# Side-chain swaps in a minibinder against a putative homing endonuclease

The target is a putative LAGLIDADG/HNH homing endonuclease protein from unclassified Caudoviricetes.

Target sequence: MENLELVEGIERSPFLSEKESWIWAAGILEGEGCFSLNKKKDRLNTYISAIHCEMTDEDVIKSLFEIFKVGNYYPIKKRADDIIRKPSWRWTVYKQADVFGVLMKISPYMHSRRKEKISHLIEHLEGRILGS

Starting minibinder: EEEEEEEEAKEFFRERIRRFERLLGKAKNPKQYPDLFEFLLSLMSASGNKRISKAAEGFSPYRSNPSKAKSAAKFIIKFLAKNQ

Structure prediction before any mutation:
Amino acid sequence: MENLELVEGIERSPFLSEKESWIWAAGILEGEGCFSLNKKKDRLNTYISAIHCEMTDEDVIKSLFEIFKVGNYYPIKKRADDIIRKPSWRWTVYKQADVFGVLMKISPYMHSRRKEKISHLIEHLEGRILGS
Amino acid sequence: EEEEEEEEAKEFFRERIRRFERLLGKAKNPKQYPDLFEFLLSLMSASGNKRISKAAEGFSPYRSNPSKAKSAAKFIIKFLAKNQ
């Protein structure tokens, strides 16, 4: 009984298909996402890619995690003390194959400026396979 | 337009498959095979095709066996090519 409702609740995505969920996620990540390519101290200009999204809206962040099924999501306390505003929530993806997978799913639906940055990340990830 | 958007997504995916086939052919170092396999599984999951995505789950156990990862990748690329 509880499993039926819980499964339906988890599957109560407003989406009719996976494609629709990726389009929705692309919109969220266009506005609220961070696509980083961080330089390592590696002398070969090696970069490490990551995806982050932080919002006070827990349901949005949880949805990102459930749509892509990779990375982690967790609450972030904005202050050291207990007396704070609502905590924010963060979804992060650091495993490079998982970053690649997320980018493959959303890139067709991103807008031109963000799409260009994502293309750089994709090329970096592909080059990493060959040791570039 | 929904048809144009879907066609762009299919072409994006098809181009990624072509690039991946070239990467597989250039991968000479056995240490590259586990990473190559992981990226290929991620690509399969992004195909938008449920059968392909399901197949990726079935190939997941090969990620712990690098010696077989390249053979599995060759099979997967051939499988993906059926969706030309």

Every structure here, and every gain, loss or tie in binding, is a computational estimate and not a measurement.

1. Introduced into the starting binder, F20V, K26M, Q32I and K50H are a large setback for predicted binding. The mutant has no reliable placement on the target. Before the swaps, binder F20 rests against target I129, K26 lies against target L130, and Q32 hydrogen-bonds to the L130 backbone, while K50 has no lasting contact. Valine shortens the reach and isoleucine cannot make that hydrogen bond, so the grip on the target's C-terminal end probably weakens.

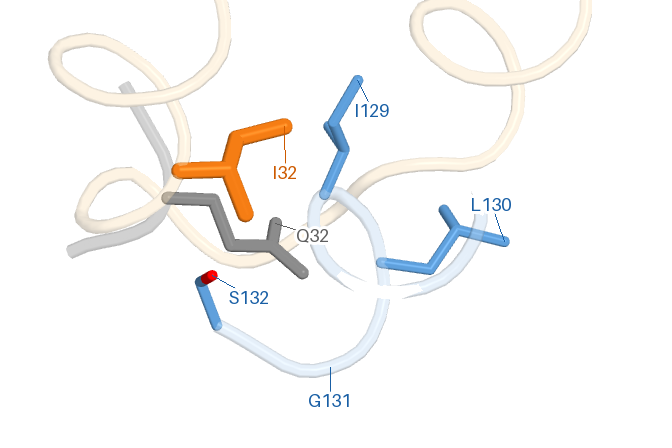
Q32I near target I129, L130, G131 and S132, with the old side chain in gray, the new one in orange and target residues in blue. Only one of the repeated predictions is pictured each time, with dashes for its possible hydrogen bonds; some don't hold up in repeat predictions, and the text doesn't count them.

2. The expected effect of L23N, L36V and L43F on affinity is detrimental. In the binder's first helix, N23 keeps target L130 but loses E126. In the second, V36 and F43 still meet target I129 and M104, respectively. Binder K26 and Q32 both let go of L130, and that loosening may outweigh new contacts made elsewhere.

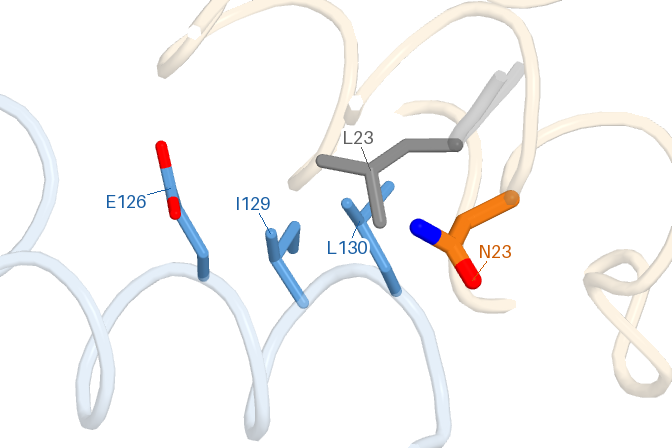
L23N beside target E126, I129 and L130.

3. Basically, E5T, F39L and L43E push predicted binding sharply downward, leaving no dependable model of the complex. Binder E5 only grazes target Y109, but F39 nestles among target Q96, A97, F100, L125 and I129, and L43 touches target M104. Replacing the ring and putting a charge beside it plausibly spoils this largely hydrophobic patch.

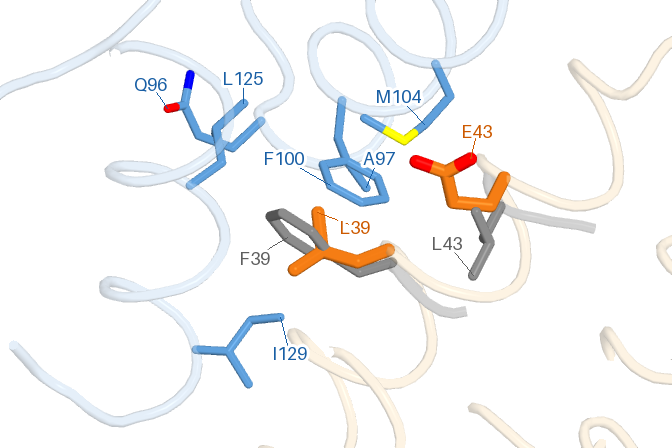
F39L and L43E laid onto the earlier design's pose, with target A97, F100, M104, L125 and I129.

4. In simulations of the complex, the E6N, E38M and L43K mutant binds far less favorably than the working design, still the starting sequence. Its position on the target is unresolved. The swaps remove the salt bridges from binder E6 to target K19 and from binder E38 to target K95. They also bring a charge to the nonpolar contact with target M104, and any of these could contribute.

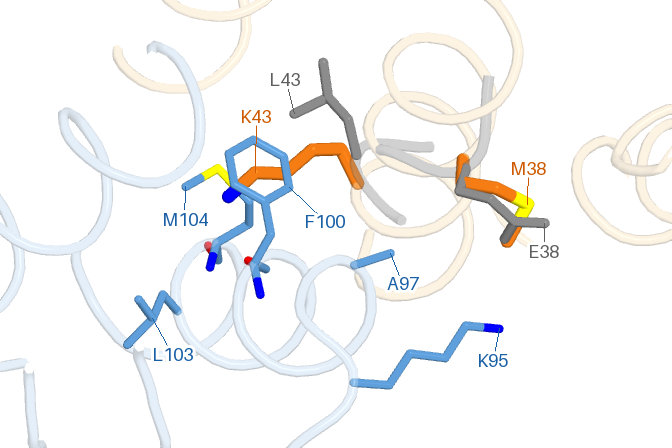
E38M and L43K laid onto the earlier design's pose, near target K95, A97, F100 and M104.

5. The binder bearing R19Q, F39I and L43M is predicted to underperform the working design badly, and does not dock convincingly. Glutamine gives up the salt bridge from binder R19 to target E126. Positions 39 and 43 both stay hydrophobic, which hints that shape matters too: branched isoleucine cannot reproduce the flat ring that lies against target F100.

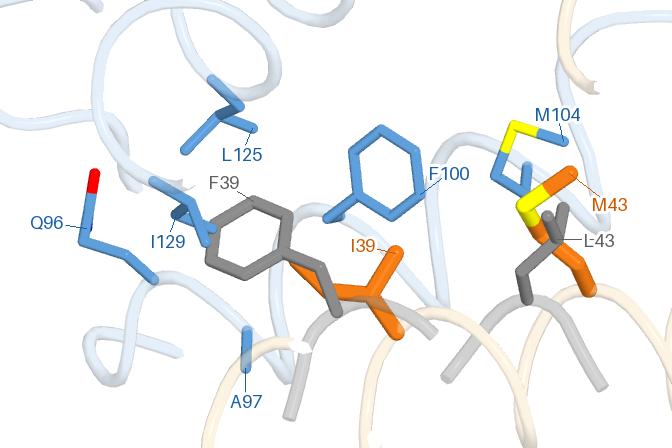
F39I and L43M among target A97, F100, M104, L125 and I129.

6. Together, F20L, F39K and A46E are a major setback for modelled binding, and no trustworthy complex emerges. The binder loses both rings that meet target I129. Lysine brings a charge to the hydrophobic site at 39, and glutamate may crowd the spot where the small A46 sits against target M104 and K105.

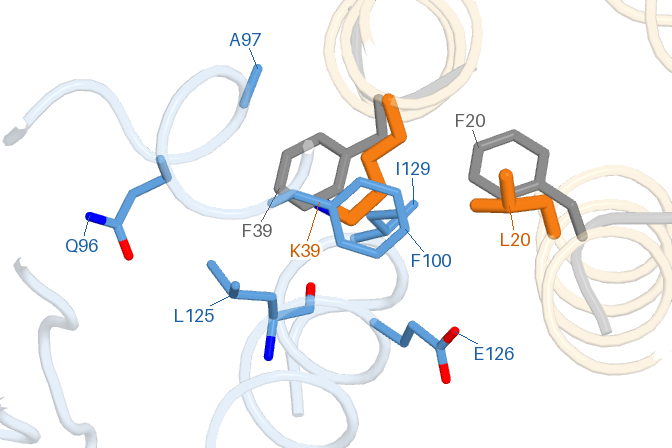
F39K and F20L laid onto the earlier design's pose, near target F100, L125, E126 and I129.

7. For R19M, Q32H and L36F, essentially no effect on affinity is expected, and the working design stands. Binder M19 only brushes target E126, H32 trades the hydrogen bond to target L130 for contact with G131, and F36 keeps target I129. Neither the salt bridge nor that hydrogen bond appears indispensable, though gains and losses could be cancelling.

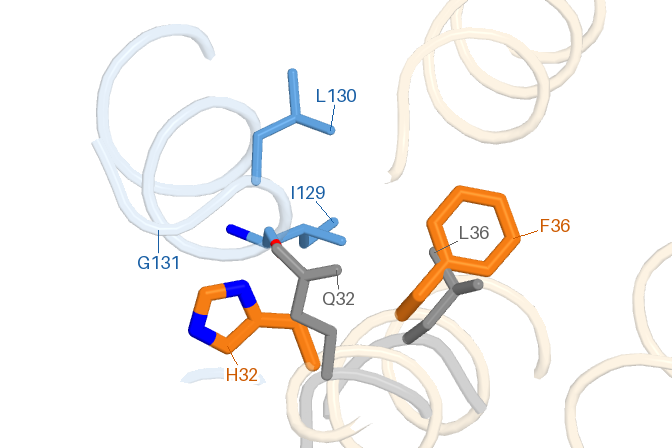
Q32H and L36F beside target I129, L130 and G131.

8. E6A, A9H and F39W drive predicted binding steeply downward, and the binder finds no settled position. Alanine removes the salt bridge to target K19, and histidine adds bulk where binder A9 sits against target P108 and Y109. Tryptophan keeps position 39 aromatic but may be too large for the space beside target F100 and L125.

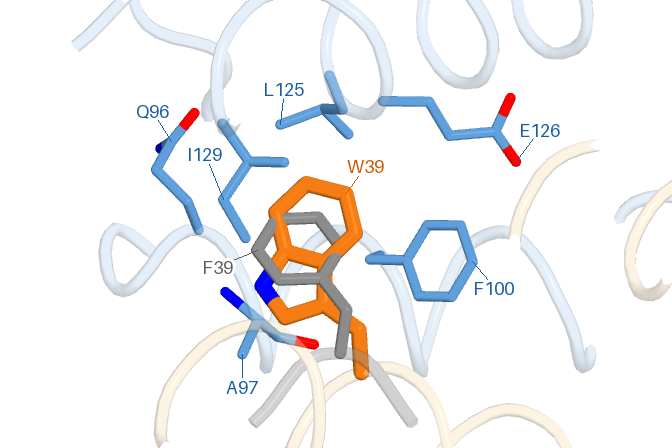
F39W among target Q96, A97, F100, L125 and I129.

9. In simulations, the R16M, R19E, F20T and F39L mutant binds much less favorably than the working design, with no credible docking. Binder R16, which also touches target M104 and I122, and R19 both lose their salt bridges to target E126, and E19 could repel it. The rings at 20 and 39 go too, so both charge pairing and hydrophobic contact probably suffer.

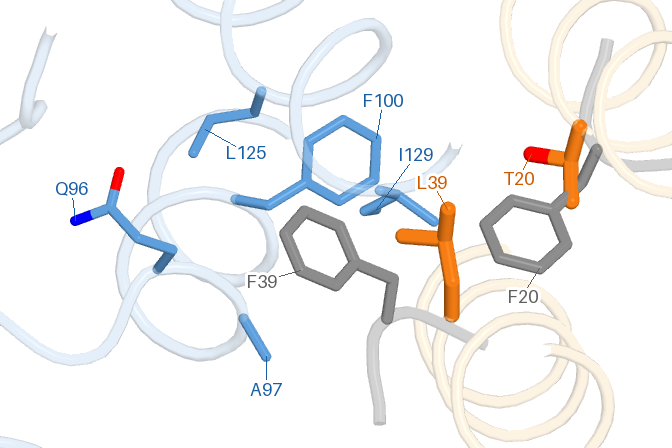
F39L and F20T near target A97, F100, L125 and I129.

10. The binder bearing L36I, L43I and Q84V is predicted to outperform the working design and takes its place. Binder I36 keeps target I129, I43 reaches target F100 as well as M104, and terminal V84 has no steady contact. Binder S42 loses its hydrogen bond to target A97 but also gains F100, while binder F13 picks up target P108. Fuller coverage of F100 is a plausible reason, though no swap is tested alone.

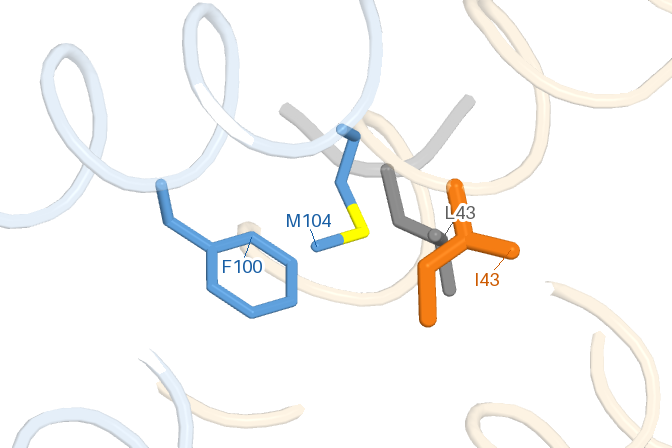
L43I against target F100 and M104.

11. Introduced into this new binder, F20S, L23M and F39D are a severe setback for predicted binding, with no reliable complex. Binder F20 and F39 both touch target F100 and I129 in the working design, and L23 meets target E126 and L130. Methionine is a mild change, but serine and aspartate put small polar groups where rings covered a nonpolar surface, the likelier cost.

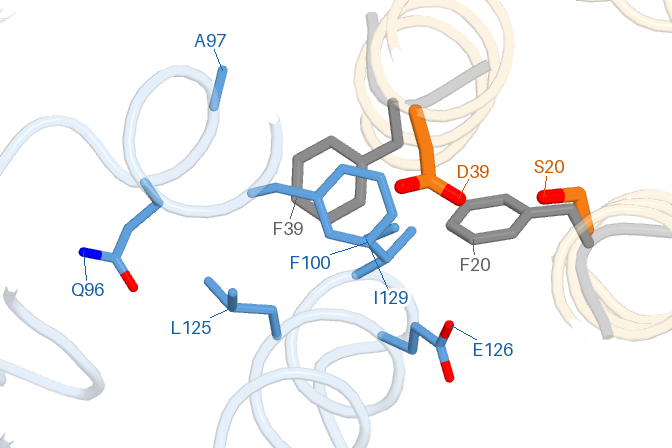
F39D and F20S laid onto the earlier design's pose, near target F100, L125, E126 and I129.

12. The expected effect of R16L, I36R and A46Q on affinity is strongly detrimental, and the binding mode becomes uncertain. Leucine cannot pair with target E126, and arginine brings a charge to the contact with target I129. Glutamine, like glutamate earlier, may be too long for alanine's place against target M104 and K105.

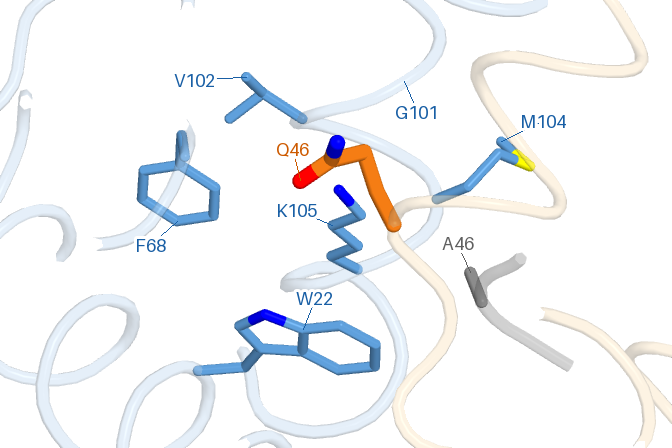
A46Q laid onto the earlier design's pose, near target W22, G101, M104 and K105.

13. Basically, A27G, Q32L and I43E push computed binding far downward, and the mutant cannot be placed with confidence. Binder A27, in a loop, only skims target L130. Leucine cannot make the hydrogen bonds from Q32 to the backbone of target I129 and L130. Position 43 again carries a charge toward target F100 and M104, where burying it would probably be costly.

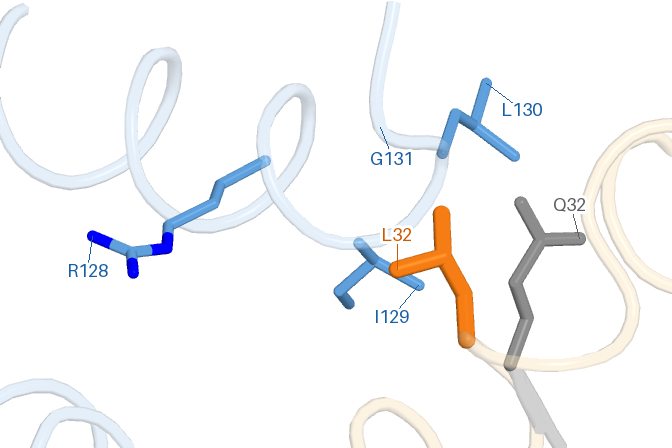
Q32L laid onto the earlier design's pose, beside target R128, I129, L130 and G131.

14. In simulations, the F12M, F20M, D35K and F37Y mutant binds about as favorably as the working design and is not kept. Binder M12 holds target M104, S107 and P108 but loses I122, and M20 holds target E126 and I129 but loses F100. Binder K35 adds a hydrogen bond to target S132, while Y37 stays off the interface. Methionine seems an adequate stand-in for either ring, perhaps with the new bond offsetting the lost contact.

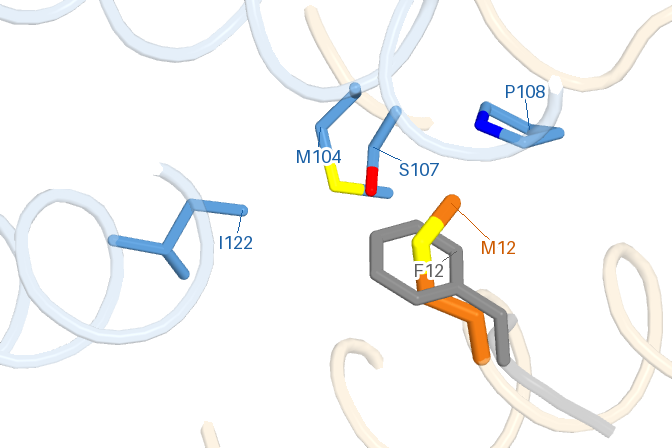
F12M near target M104, S107, P108 and I122.

15. The binder bearing E5P, R16Q and P34T is predicted to outperform the working design, and all three swaps carry forward. Binder Q16 keeps target M104 but gives up I122 and the E126 salt bridge, and neither P5 nor T34 makes steady contact. Elsewhere, binder R19 gains target I122, L23 gains I129 and N29 bonds to the S132 backbone, while F20 loses E126 and I129. These trades do not clearly explain the gain.

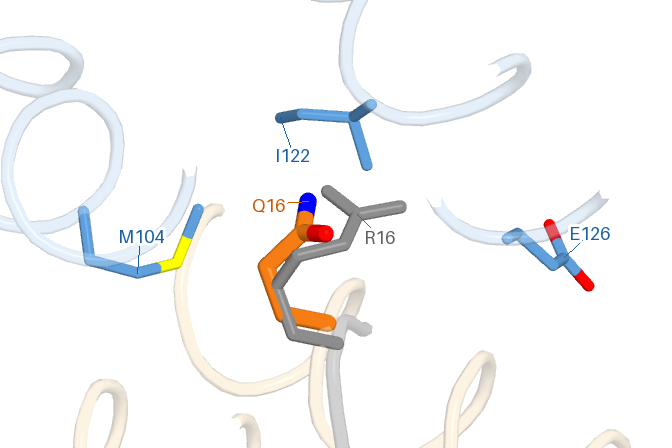
R16Q near target M104, I122 and E126.

16. Introduced together, F12L, R19Y, N29I and I43W are a large setback for predicted binding. The binder shifts on the target: L12 leaves the patch around target M104 and P108 for W22, and W43 leaves target F100 and M104 for K105. Binder Y19 meets F100 and M104 and hydrogen-bonds to target E126, while I29 loses target S132. The bulkier rings may not fit the original arrangement.

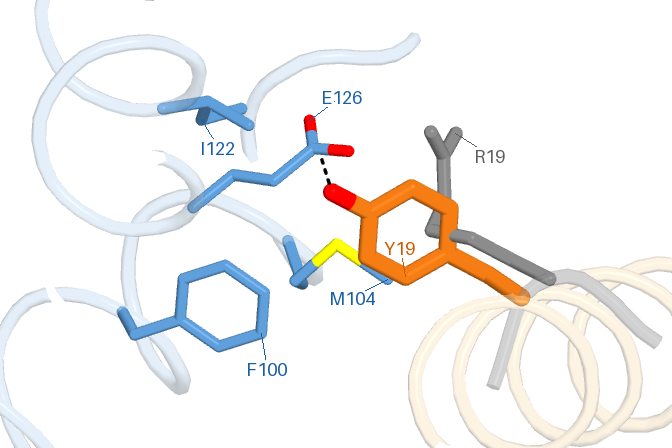
R19Y with the old binder laid onto the new pose, near target F100, M104, I122 and E126.

17. The expected effect of E3S, F12M, F13L and D35R on affinity is beneficial, and this mutant becomes the working design. Binder R35 keeps its contact with target I129 and adds hydrogen bonds to the backbone of I129, G131 and S132. Binder M12 loses target I122, L13 retains only a glancing contact with target M104, and S3 makes none. Binder P5 now meets target P108 and Y109, and E6 pairs with target K19. Arginine suits exposed backbone carbonyls, so R35 is a plausible, though not isolated, source of the gain.

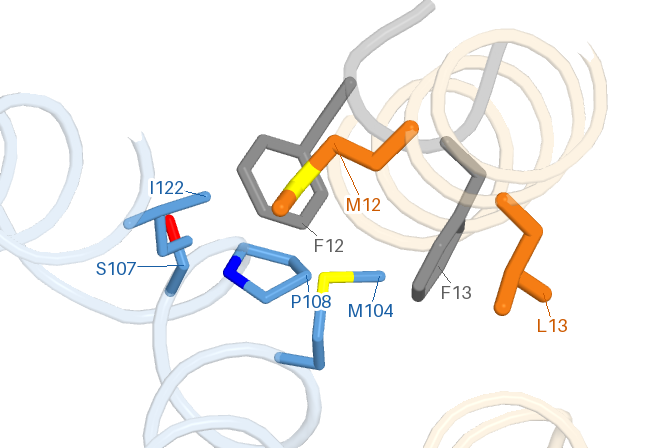
F12M and F13L near target M104, S107, P108 and I122.

18. P5K, F39Y and S42T send predicted binding sharply downward. Binder K5 hydrogen-bonds to the target P108 backbone but sits near the like charge of target K115. Binder Y39 keeps most of the old ring's partners, losing target Q96. Binder T42 touches target A97 and G101 but forfeits F100 and the hydrogen bond to the A97 backbone. Repulsion and a poorer fit for the added hydroxyl and methyl groups may all contribute.

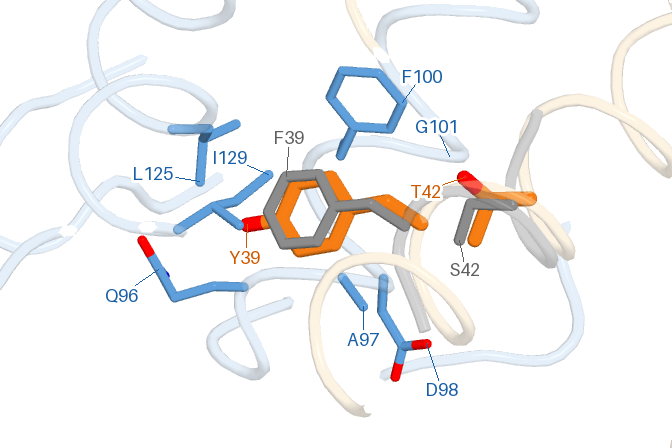
F39Y and S42T near target Q96, A97, F100, G101 and I129.

19. In simulations, the E8D, Q16N, R19N and E38D mutant binds far less favorably than the working design. Every swap shortens a side chain. Binder D8 keeps the salt bridge to target K115, and D38 remains marginal near target K95 and A97. Binder N16 keeps target M104 but loses F100 and the hydrogen bond to E126, while N19 replaces its salt bridge to E126 with a hydrogen bond. Lost reach at these two positions is the likeliest explanation.

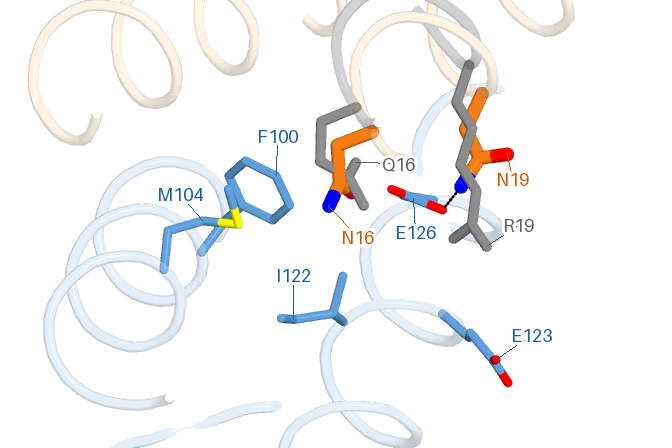
Q16N and R19N near target F100, M104, I122 and E126.

The best design is mutant 17, predicted to bind far better than the start, with a confidently modelled interface. It carries E3S, E5P, F12M, F13L, R16Q, P34T, D35R, L36I, L43I and Q84V.

Final sequence: EESEPEEEAKEMLREQIRRFERLLGKAKNPKQYTRIFEFLLSIMSASGNKRISKAAEGFSPYRSNPSKAKSAAKFIIKFLAKNV

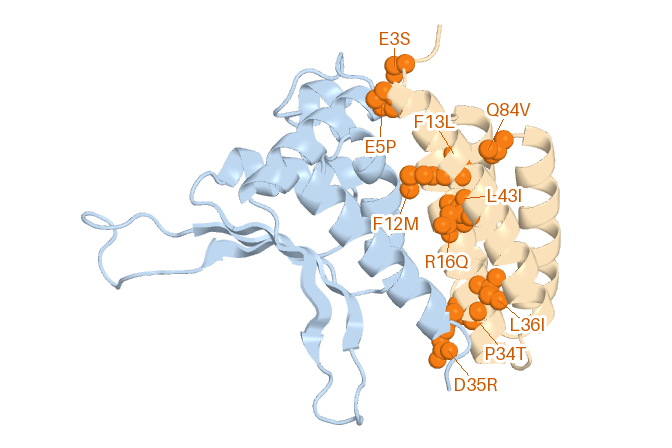
The whole final complex, with the target in pale blue, the binder in pale orange and side chains that differ from the start as orange spheres.

The predictions favor two binder helices covering the target's nonpolar surface at F100, M104, P108, L125 and I129. Because swaps always come in groups, each preference is an inference. Keep phenylalanine at binder position 39, since every mutant replacing it, even with tyrosine or tryptophan, is predicted to bind far worse. Isoleucine suits 36 and 43, phenylalanine or methionine suits 12 and 20, and the close contacts at 9, 42 and 46 appear to need their small alanine or serine.

Around that core, the models favor polar side chains with enough reach: glutamine at binder 16 and arginine at 19 toward target E126, glutamine at 32 and arginine at 35 toward the target's C-terminal backbone, and acids at 6 and 8 toward target K19 and K115. They argue against charges at binder 36, 39 and 43, large rings at 43, longer side chains at 46, small ones at 20, aliphatic ones at 32, and a positive charge near target K115.